# Shaping a minibinder against a PPC domain

Let's begin with the surface our binder covers. The target, a PPC domain-containing protein from Archangium lansinium, presents strands with backbone groups available for hydrogen bonding, flanked by loops carrying leucines, tryptophans and acidic side chains. A 64-residue minibinder lies across this surface, pairing its first and fourth strands with the target's.

Here is the target: MPSSASWGNTVTLVTGVDGWDDDVTHPFLLNGAALVDLSENVGLKIAVPEGATKLTVTTQGPTGTSRDPGDVDLYILNLKPPSTTKYTCKSEYVGIKQVCTITNPPPGSWYIQTYLTSGTYDVKATYE

And here is the starting binder: QRIYRMELEIEFIDENGNPKKELVEIYLQGKTATVYAKTKSRKLAEAIIENFKGFKGILTIIFQ

Here is the predicted structure of the unmutated complex.
Amino acid sequence: MPSSASWGNTVTLVTGVDGWDDDVTHPFLLNGAALVDLSENVGLKIAVPEGATKLTVTTQGPTGTSRDPGDVDLYILNLKPPSTTKYTCKSEYVGIKQVCTITNPPPGSWYIQTYLTSGTYDVKATYE
Amino acid sequence: QRIYRMELEIEFIDENGNPKKELVEIYLQGKTATVYAKTKSRKLAEAIIENFKGFKGILTIIFQ
């Protein structure tokens, strides 16, 4: 713990009843954040507000280039977890790098599901 | 409960009025989020809290 004479090094808040729900199996990803160093399938969600014009969800590896080893597939769906047969967007190109882009996304929870064949990856989601 | 590691680049205006960017690490476990930041700054803390607007749970920010 770093020391400081002027003010404490820890800030703790108990936030209100809004925001994150109780579903710990699909953690919320903050806007612009990346869930990192994944080595298994994950299910996530991002809360998209009313009026967003673009939602971008990506997977990528350690360098962020197409040369990163491995293979992961990306699926997204509004309001419900996706499956291989139910999705708004899927990206199944060879490799780790996948992209889903939704123009004028409907508001609400957007569920993100990955299926990893090999390698490690990060998942990032951003709305604007 | 599973622990998830998140990274987020926080943009803020520091105490001198200068724009700054800092990559923070966030550990999520259940309804607890722990954020590790390197720059001890109230402006950075405020920016982190704003990025967690709507979060329901315990948010802890630790300056390393």

All the structures and outcomes we discuss are computed predictions, and none has been checked by experiment. Each variant adds one binder mutation to the baseline, meaning the best design so far, and only improvements carry forward.

## 1. Y4R

Set Y4R against the baseline, and the predicted advantage goes to the baseline. Y4, on the binder's first strand, rests against target P27 and L35. Arginine keeps L35 and forms a salt bridge with target E40, but loses P27. The charge pair apparently cannot replace an aromatic ring against proline.

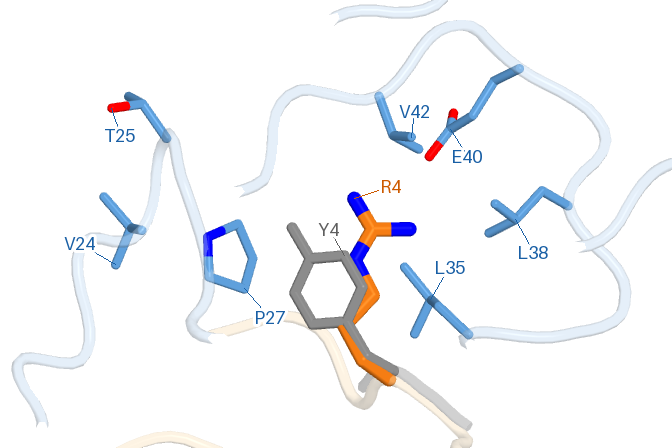
Y4R near target P27, L35 and E40, with the old side chain gray, the new one orange and target residues blue. In every panel, a dashed line is a polar contact in that particular model; the discussion ignores those that don't recur across predictions.

## 2. K31F

Consider K31F, which tends to leave predicted binding alone. In a binder loop, lysine's salt bridge to target D22 gives way to phenylalanine's contacts with target W20, D22 and V24, and binder G54 loses its backbone hydrogen bond to W20. Gains and losses may cancel.

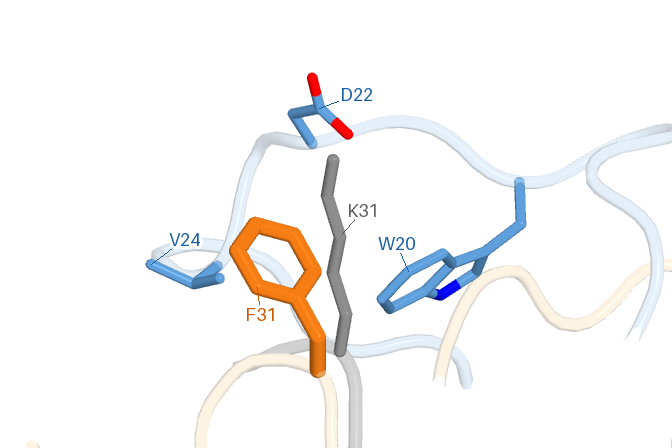
K31F beside target W20, D22 and V24.

## 3. G30N

If we make G30N, the binder is expected to bind about equally well. Glycine and asparagine both just graze target V24 from this loop, so the added amide seems to find no partner.

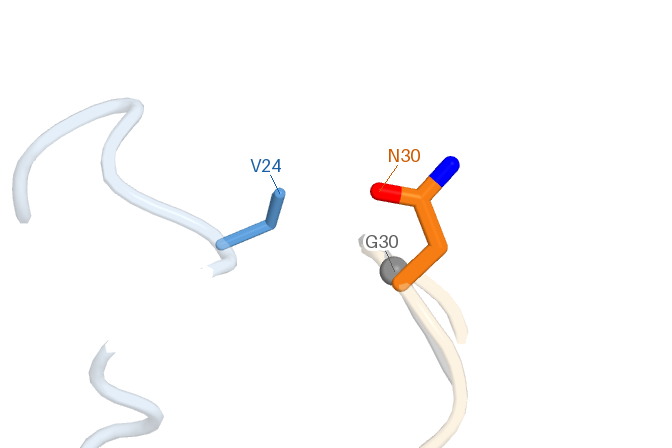
G30N next to target V24.

## 4. Y4A

What happens to predicted binding with Y4A is that it falls sharply. Alanine removes the ring that meets target P27 and L35, and the binder can no longer be placed reliably. We have no new contacts to read, but can infer that the ring helps anchor the strand.

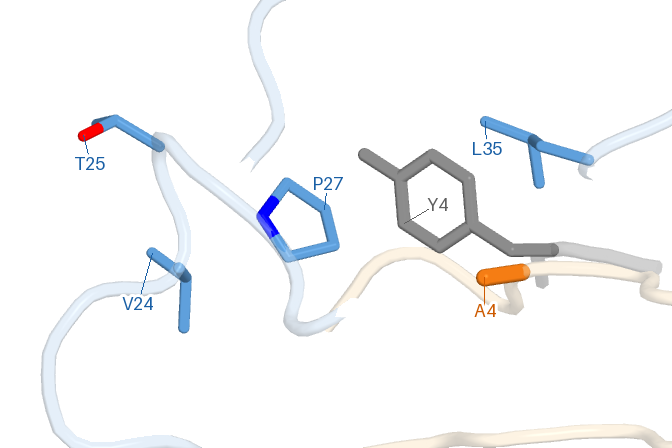
Y4A with target P27 and L35.

## 5. E7Y

E7Y versus the baseline is roughly a tie in predicted binding. Both residues hydrogen-bond through the first strand's backbone to target A34 and lean on target V36. Trading an acid for an aromatic ring brings this position no new partner.

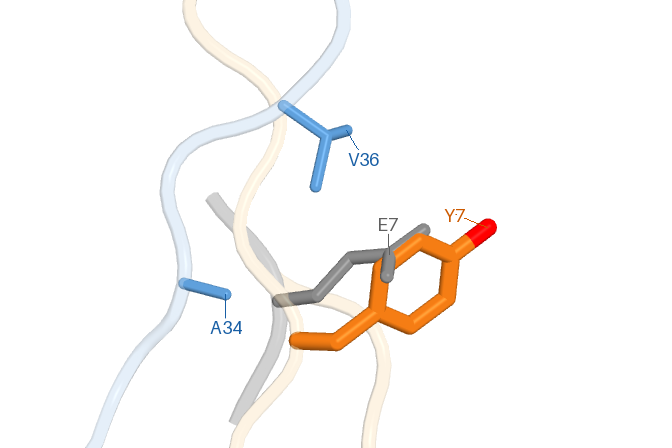
E7Y alongside target A34 and V36.

## 6. L28I

Take L28I, which leaves modelled binding much as it is. Leucine, on the binder's second strand, only brushes target P27 and F28, and isoleucine makes no lasting contact. That light touch probably contributes little.

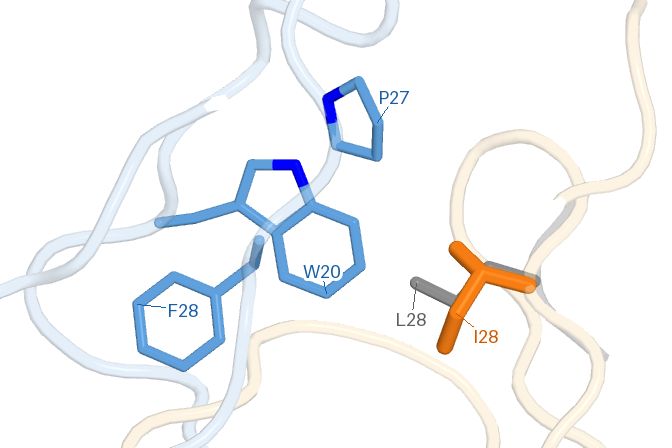
L28I near target W20, P27 and F28.

## 7. R5E

Make R5E, and the binder is predicted to bind worse. This first-strand position keeps its backbone hydrogen bond and packing with target V36, but loses its salt bridge to target D37. An acid now sits near an acid, so repulsion may contribute.

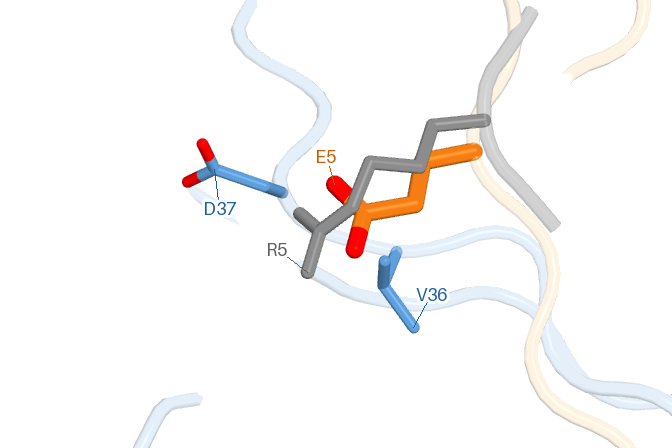
R5E beside target V36 and D37.

## 8. F52I

With F52I, computed binding goes down. From the binder's helix, both residues reach target L30, but binder M6 loses target L29, and binder G54 and F55 let go of target W20. The smaller, branched side chain may support the surrounding packing less well.

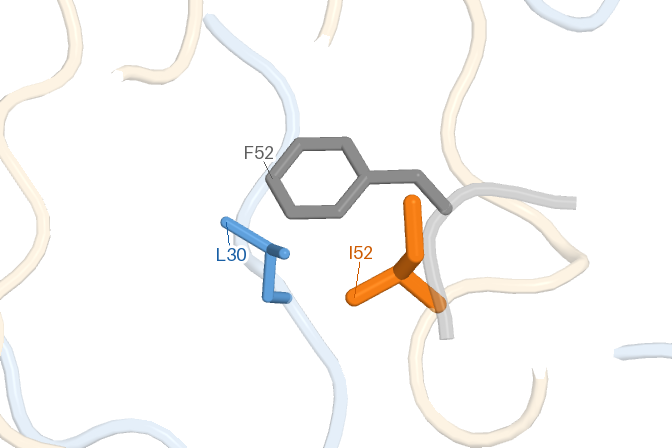
F52I against target L30.

## 9. E7D

Compare E7D with the baseline, and predicted binding comes out about even. The shorter acid retains the backbone bond to target A34 and the contact with target V36. Notice that binder R5 loses its bridge to target D37 without evident cost, suggesting that R5E suffers from more than a missing bridge.

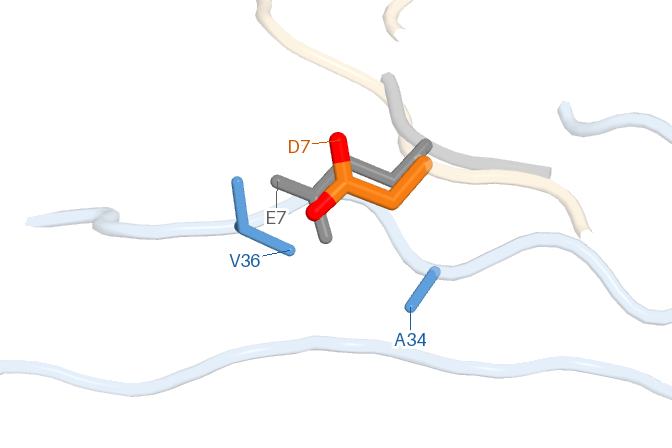
E7D with target A34 and V36.

## 10. E7L

Consider E7L, which improves predicted binding and becomes the baseline. Leucine has the same target partners as glutamate, A34 through the backbone and V36 through packing, so the contacts alone don't explain the gain. Plausibly, an aliphatic side chain fits against valine better than an acid or a bulky ring does. Simply removing the charge seems insufficient, since tyrosine does that too.

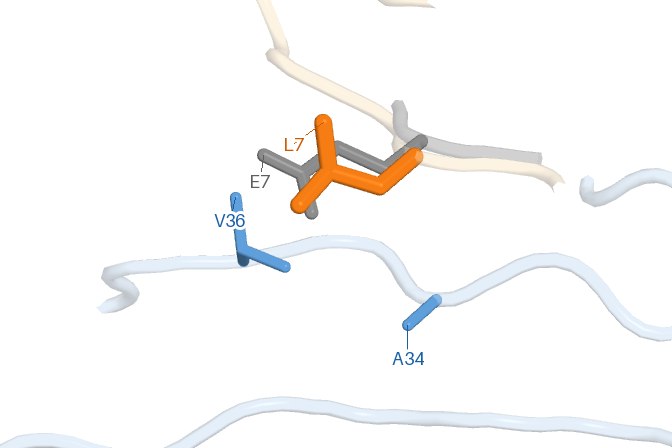
E7L next to target A34 and V36.

## 11. K56R

If we add K56R to the baseline, now carrying E7L, the binder is predicted to bind about as well. The loop lysine here touches target G16, G19 and W20. Arginine stays against G16 and hydrogen-bonds to the target backbone at G16 and D18, apparently an even exchange.

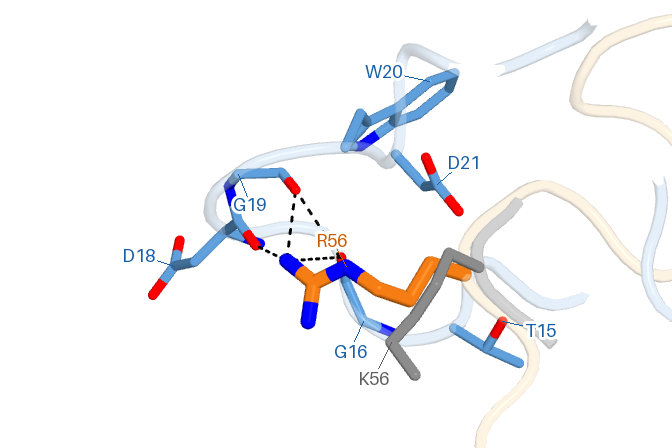
K56R among target G16, D18, G19 and W20.

## 12. I61F

What happens with I61F is that predicted binding drops. On the binder's fourth strand, the backbone bond to target V11 survives, while binder F63 loses its packing against target N9. Perhaps the larger ring disturbs the end of a strand that suits β-branched isoleucine.

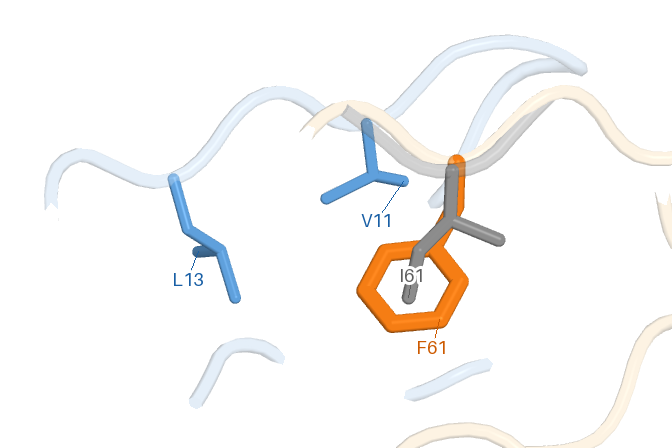
I61F near target V11 and L13.

## 13. L8R

Between L8R and the baseline, the predicted advantage goes heavily to the baseline. Binder L8 nestles against target L30, G32 and A33, whereas the arginine variant has no dependable binding arrangement. A long, charged side chain is probably costly to bury in this nonpolar patch.

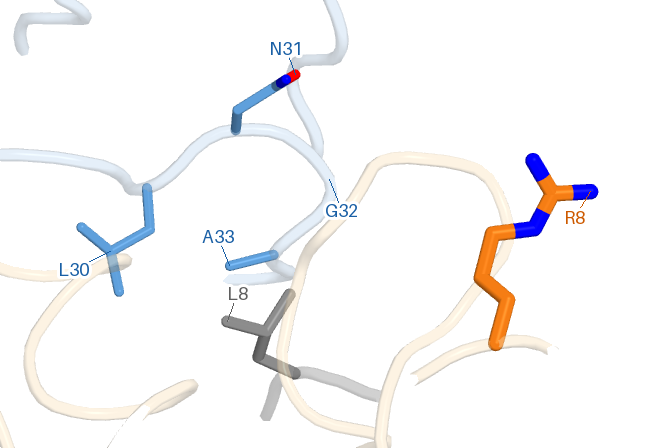
L8R, overlaid on the baseline's pose, with target L30, G32 and A33.

## 14. Y4E

Now take Y4E, which greatly weakens predicted binding. Glutamate still reaches target L35 but, like arginine, loses target P27. Together with alanine, these results point to a need for the ring. Arginine may suffer least because its bridge to target E40 partly compensates.

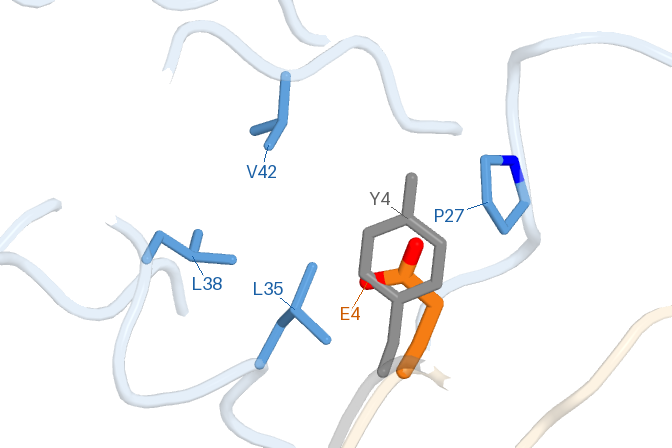
Y4E beside target P27, L35, L38 and V42.

## 15. I62L

Make I62L, and we expect about the same binding. Isoleucine on the binder's fourth strand skims target N9 and T10, while leucine settles against T10. Closer contact with this small polar residue seems to offer little.

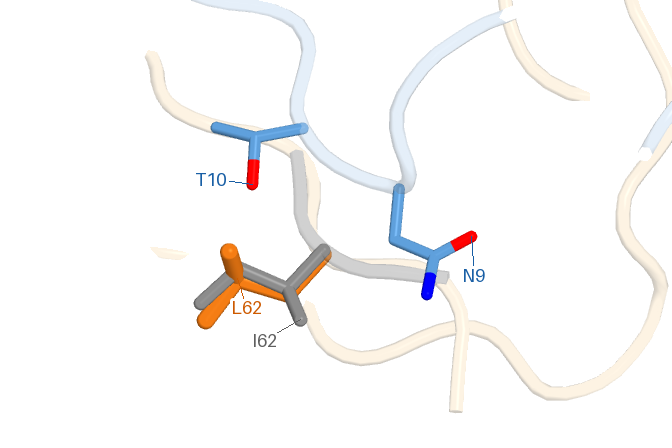
I62L alongside target N9 and T10.

## 16. K53F

With K53F, predicted binding stays put. The binder's loop lysine has no persistent partner, whereas phenylalanine reaches target W20, A47 and P49. That looks like useful hydrophobic packing, and the contacts don't explain why it brings no clear benefit.

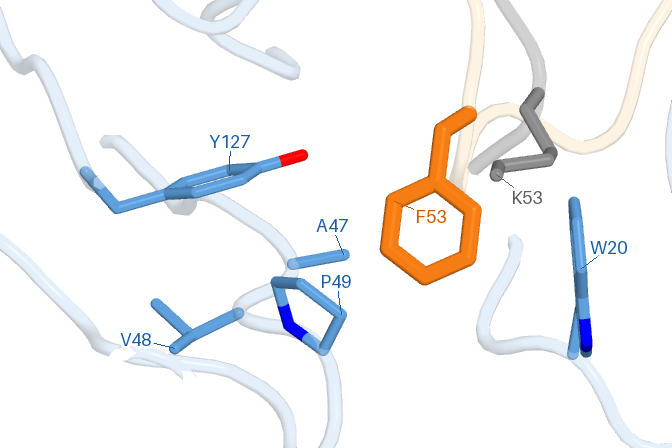
K53F near target W20, A47 and P49.

## 17. K56N

K56N against the baseline is, in predicted binding, about a draw. Asparagine keeps lysine's contact with target W20 and gives up target G16 and G19. With arginine also tolerated, this position seems indifferent to the length and positive charge of these polar residues.

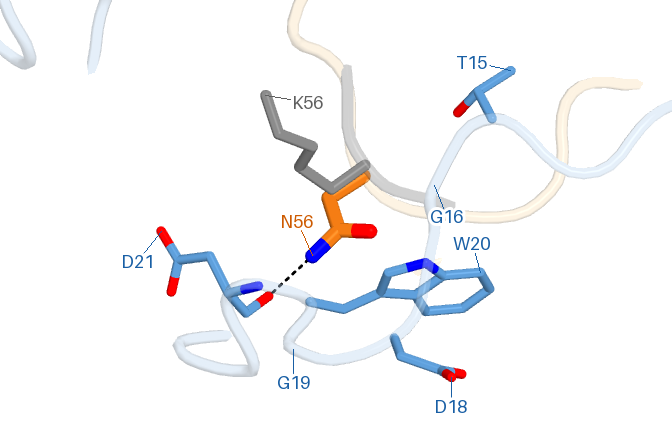
K56N with target G16, G19 and W20.

## 18. G54V

Consider G54V, which strengthens predicted binding and joins E7L in the baseline. Since E7L, this loop glycine has had no stable contact with the target. Valine fits against target W20 and A47, and neighboring binder F55 gains a backbone hydrogen bond to target G16. A compact hydrophobic group may both cover the patch and steady the loop. K53F reaches W20 and A47 too, so how they are reached seems to matter.

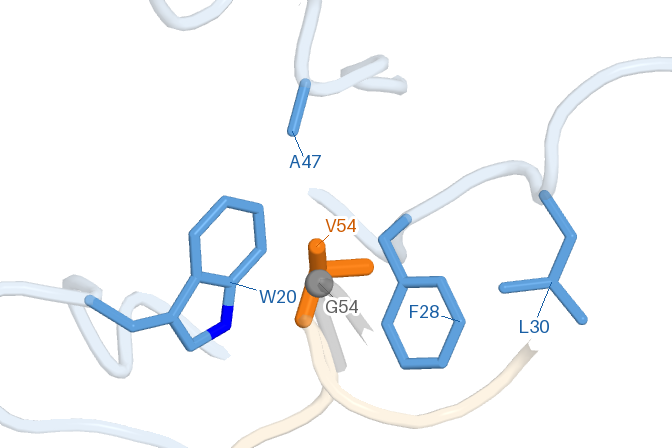
G54V among target W20, F28, L30 and A47.

## 19. R42E

If we introduce R42E, the binder is predicted to bind equally well, or nearly so. In this baseline the helix arginine has no consistent target contact, and glutamate only grazes target W7. Unlike R5E, this charge reversal breaks no salt bridge to the target, which may be why it is tolerated.

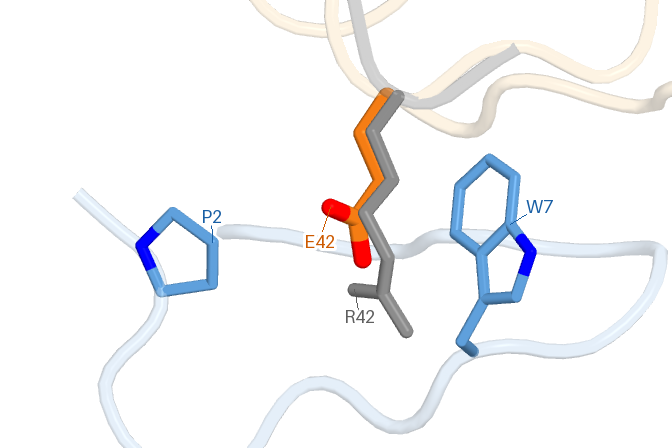
R42E near target P2 and W7.

## What this target wants

The best design overall carries E7L and G54V. It is predicted to bind far better than the starting binder, and its interface is modelled with confidence.

Here is its sequence: QRIYRMLLEIEFIDENGNPKKELVEIYLQGKTATVYAKTKSRKLAEAIIENFKVFKGILTIIFQ

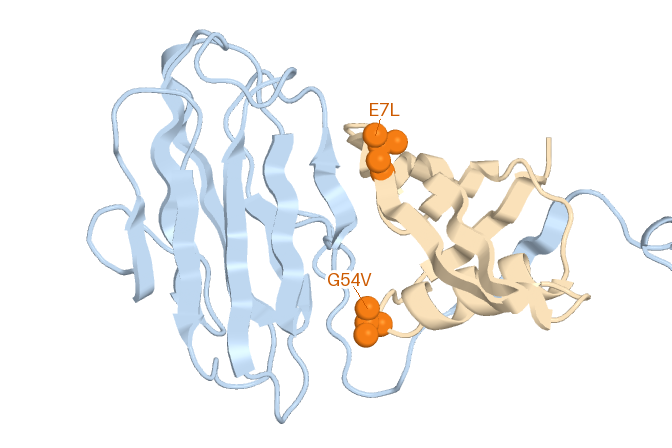
The whole final complex, with the target pale blue, the binder pale orange and the side chains from E7L and G54V as orange spheres.

The predictions favor a binder that pairs backbones along both strands: binder R5 and L7 with target V36 and A34, and binder G57, L59, I61 and F63 with target T15, L13, V11 and N9.

On the binder's first strand, they favor tyrosine at position 4 against target P27 and L35, arginine over an acid at 5 near target D37, an aliphatic residue at 7 against target V36, and leucine at 8 by target L30 and A33. Further along the binder, they favor phenylalanine at 52 over target L30, a compact hydrophobic residue at 54 against target W20 and A47, and isoleucine at 61. Binder positions 28, 30, 31, 42, 53, 56 and 62 tolerate the substitutions tried, without clear gain even where contacts are added.

Above all, the predictions argue against removing the binder's ring at position 4 or putting a charged residue such as arginine at 8. Less severely, they disfavor an acid at 5, a smaller branched residue at 52 and a bulky ring at 61.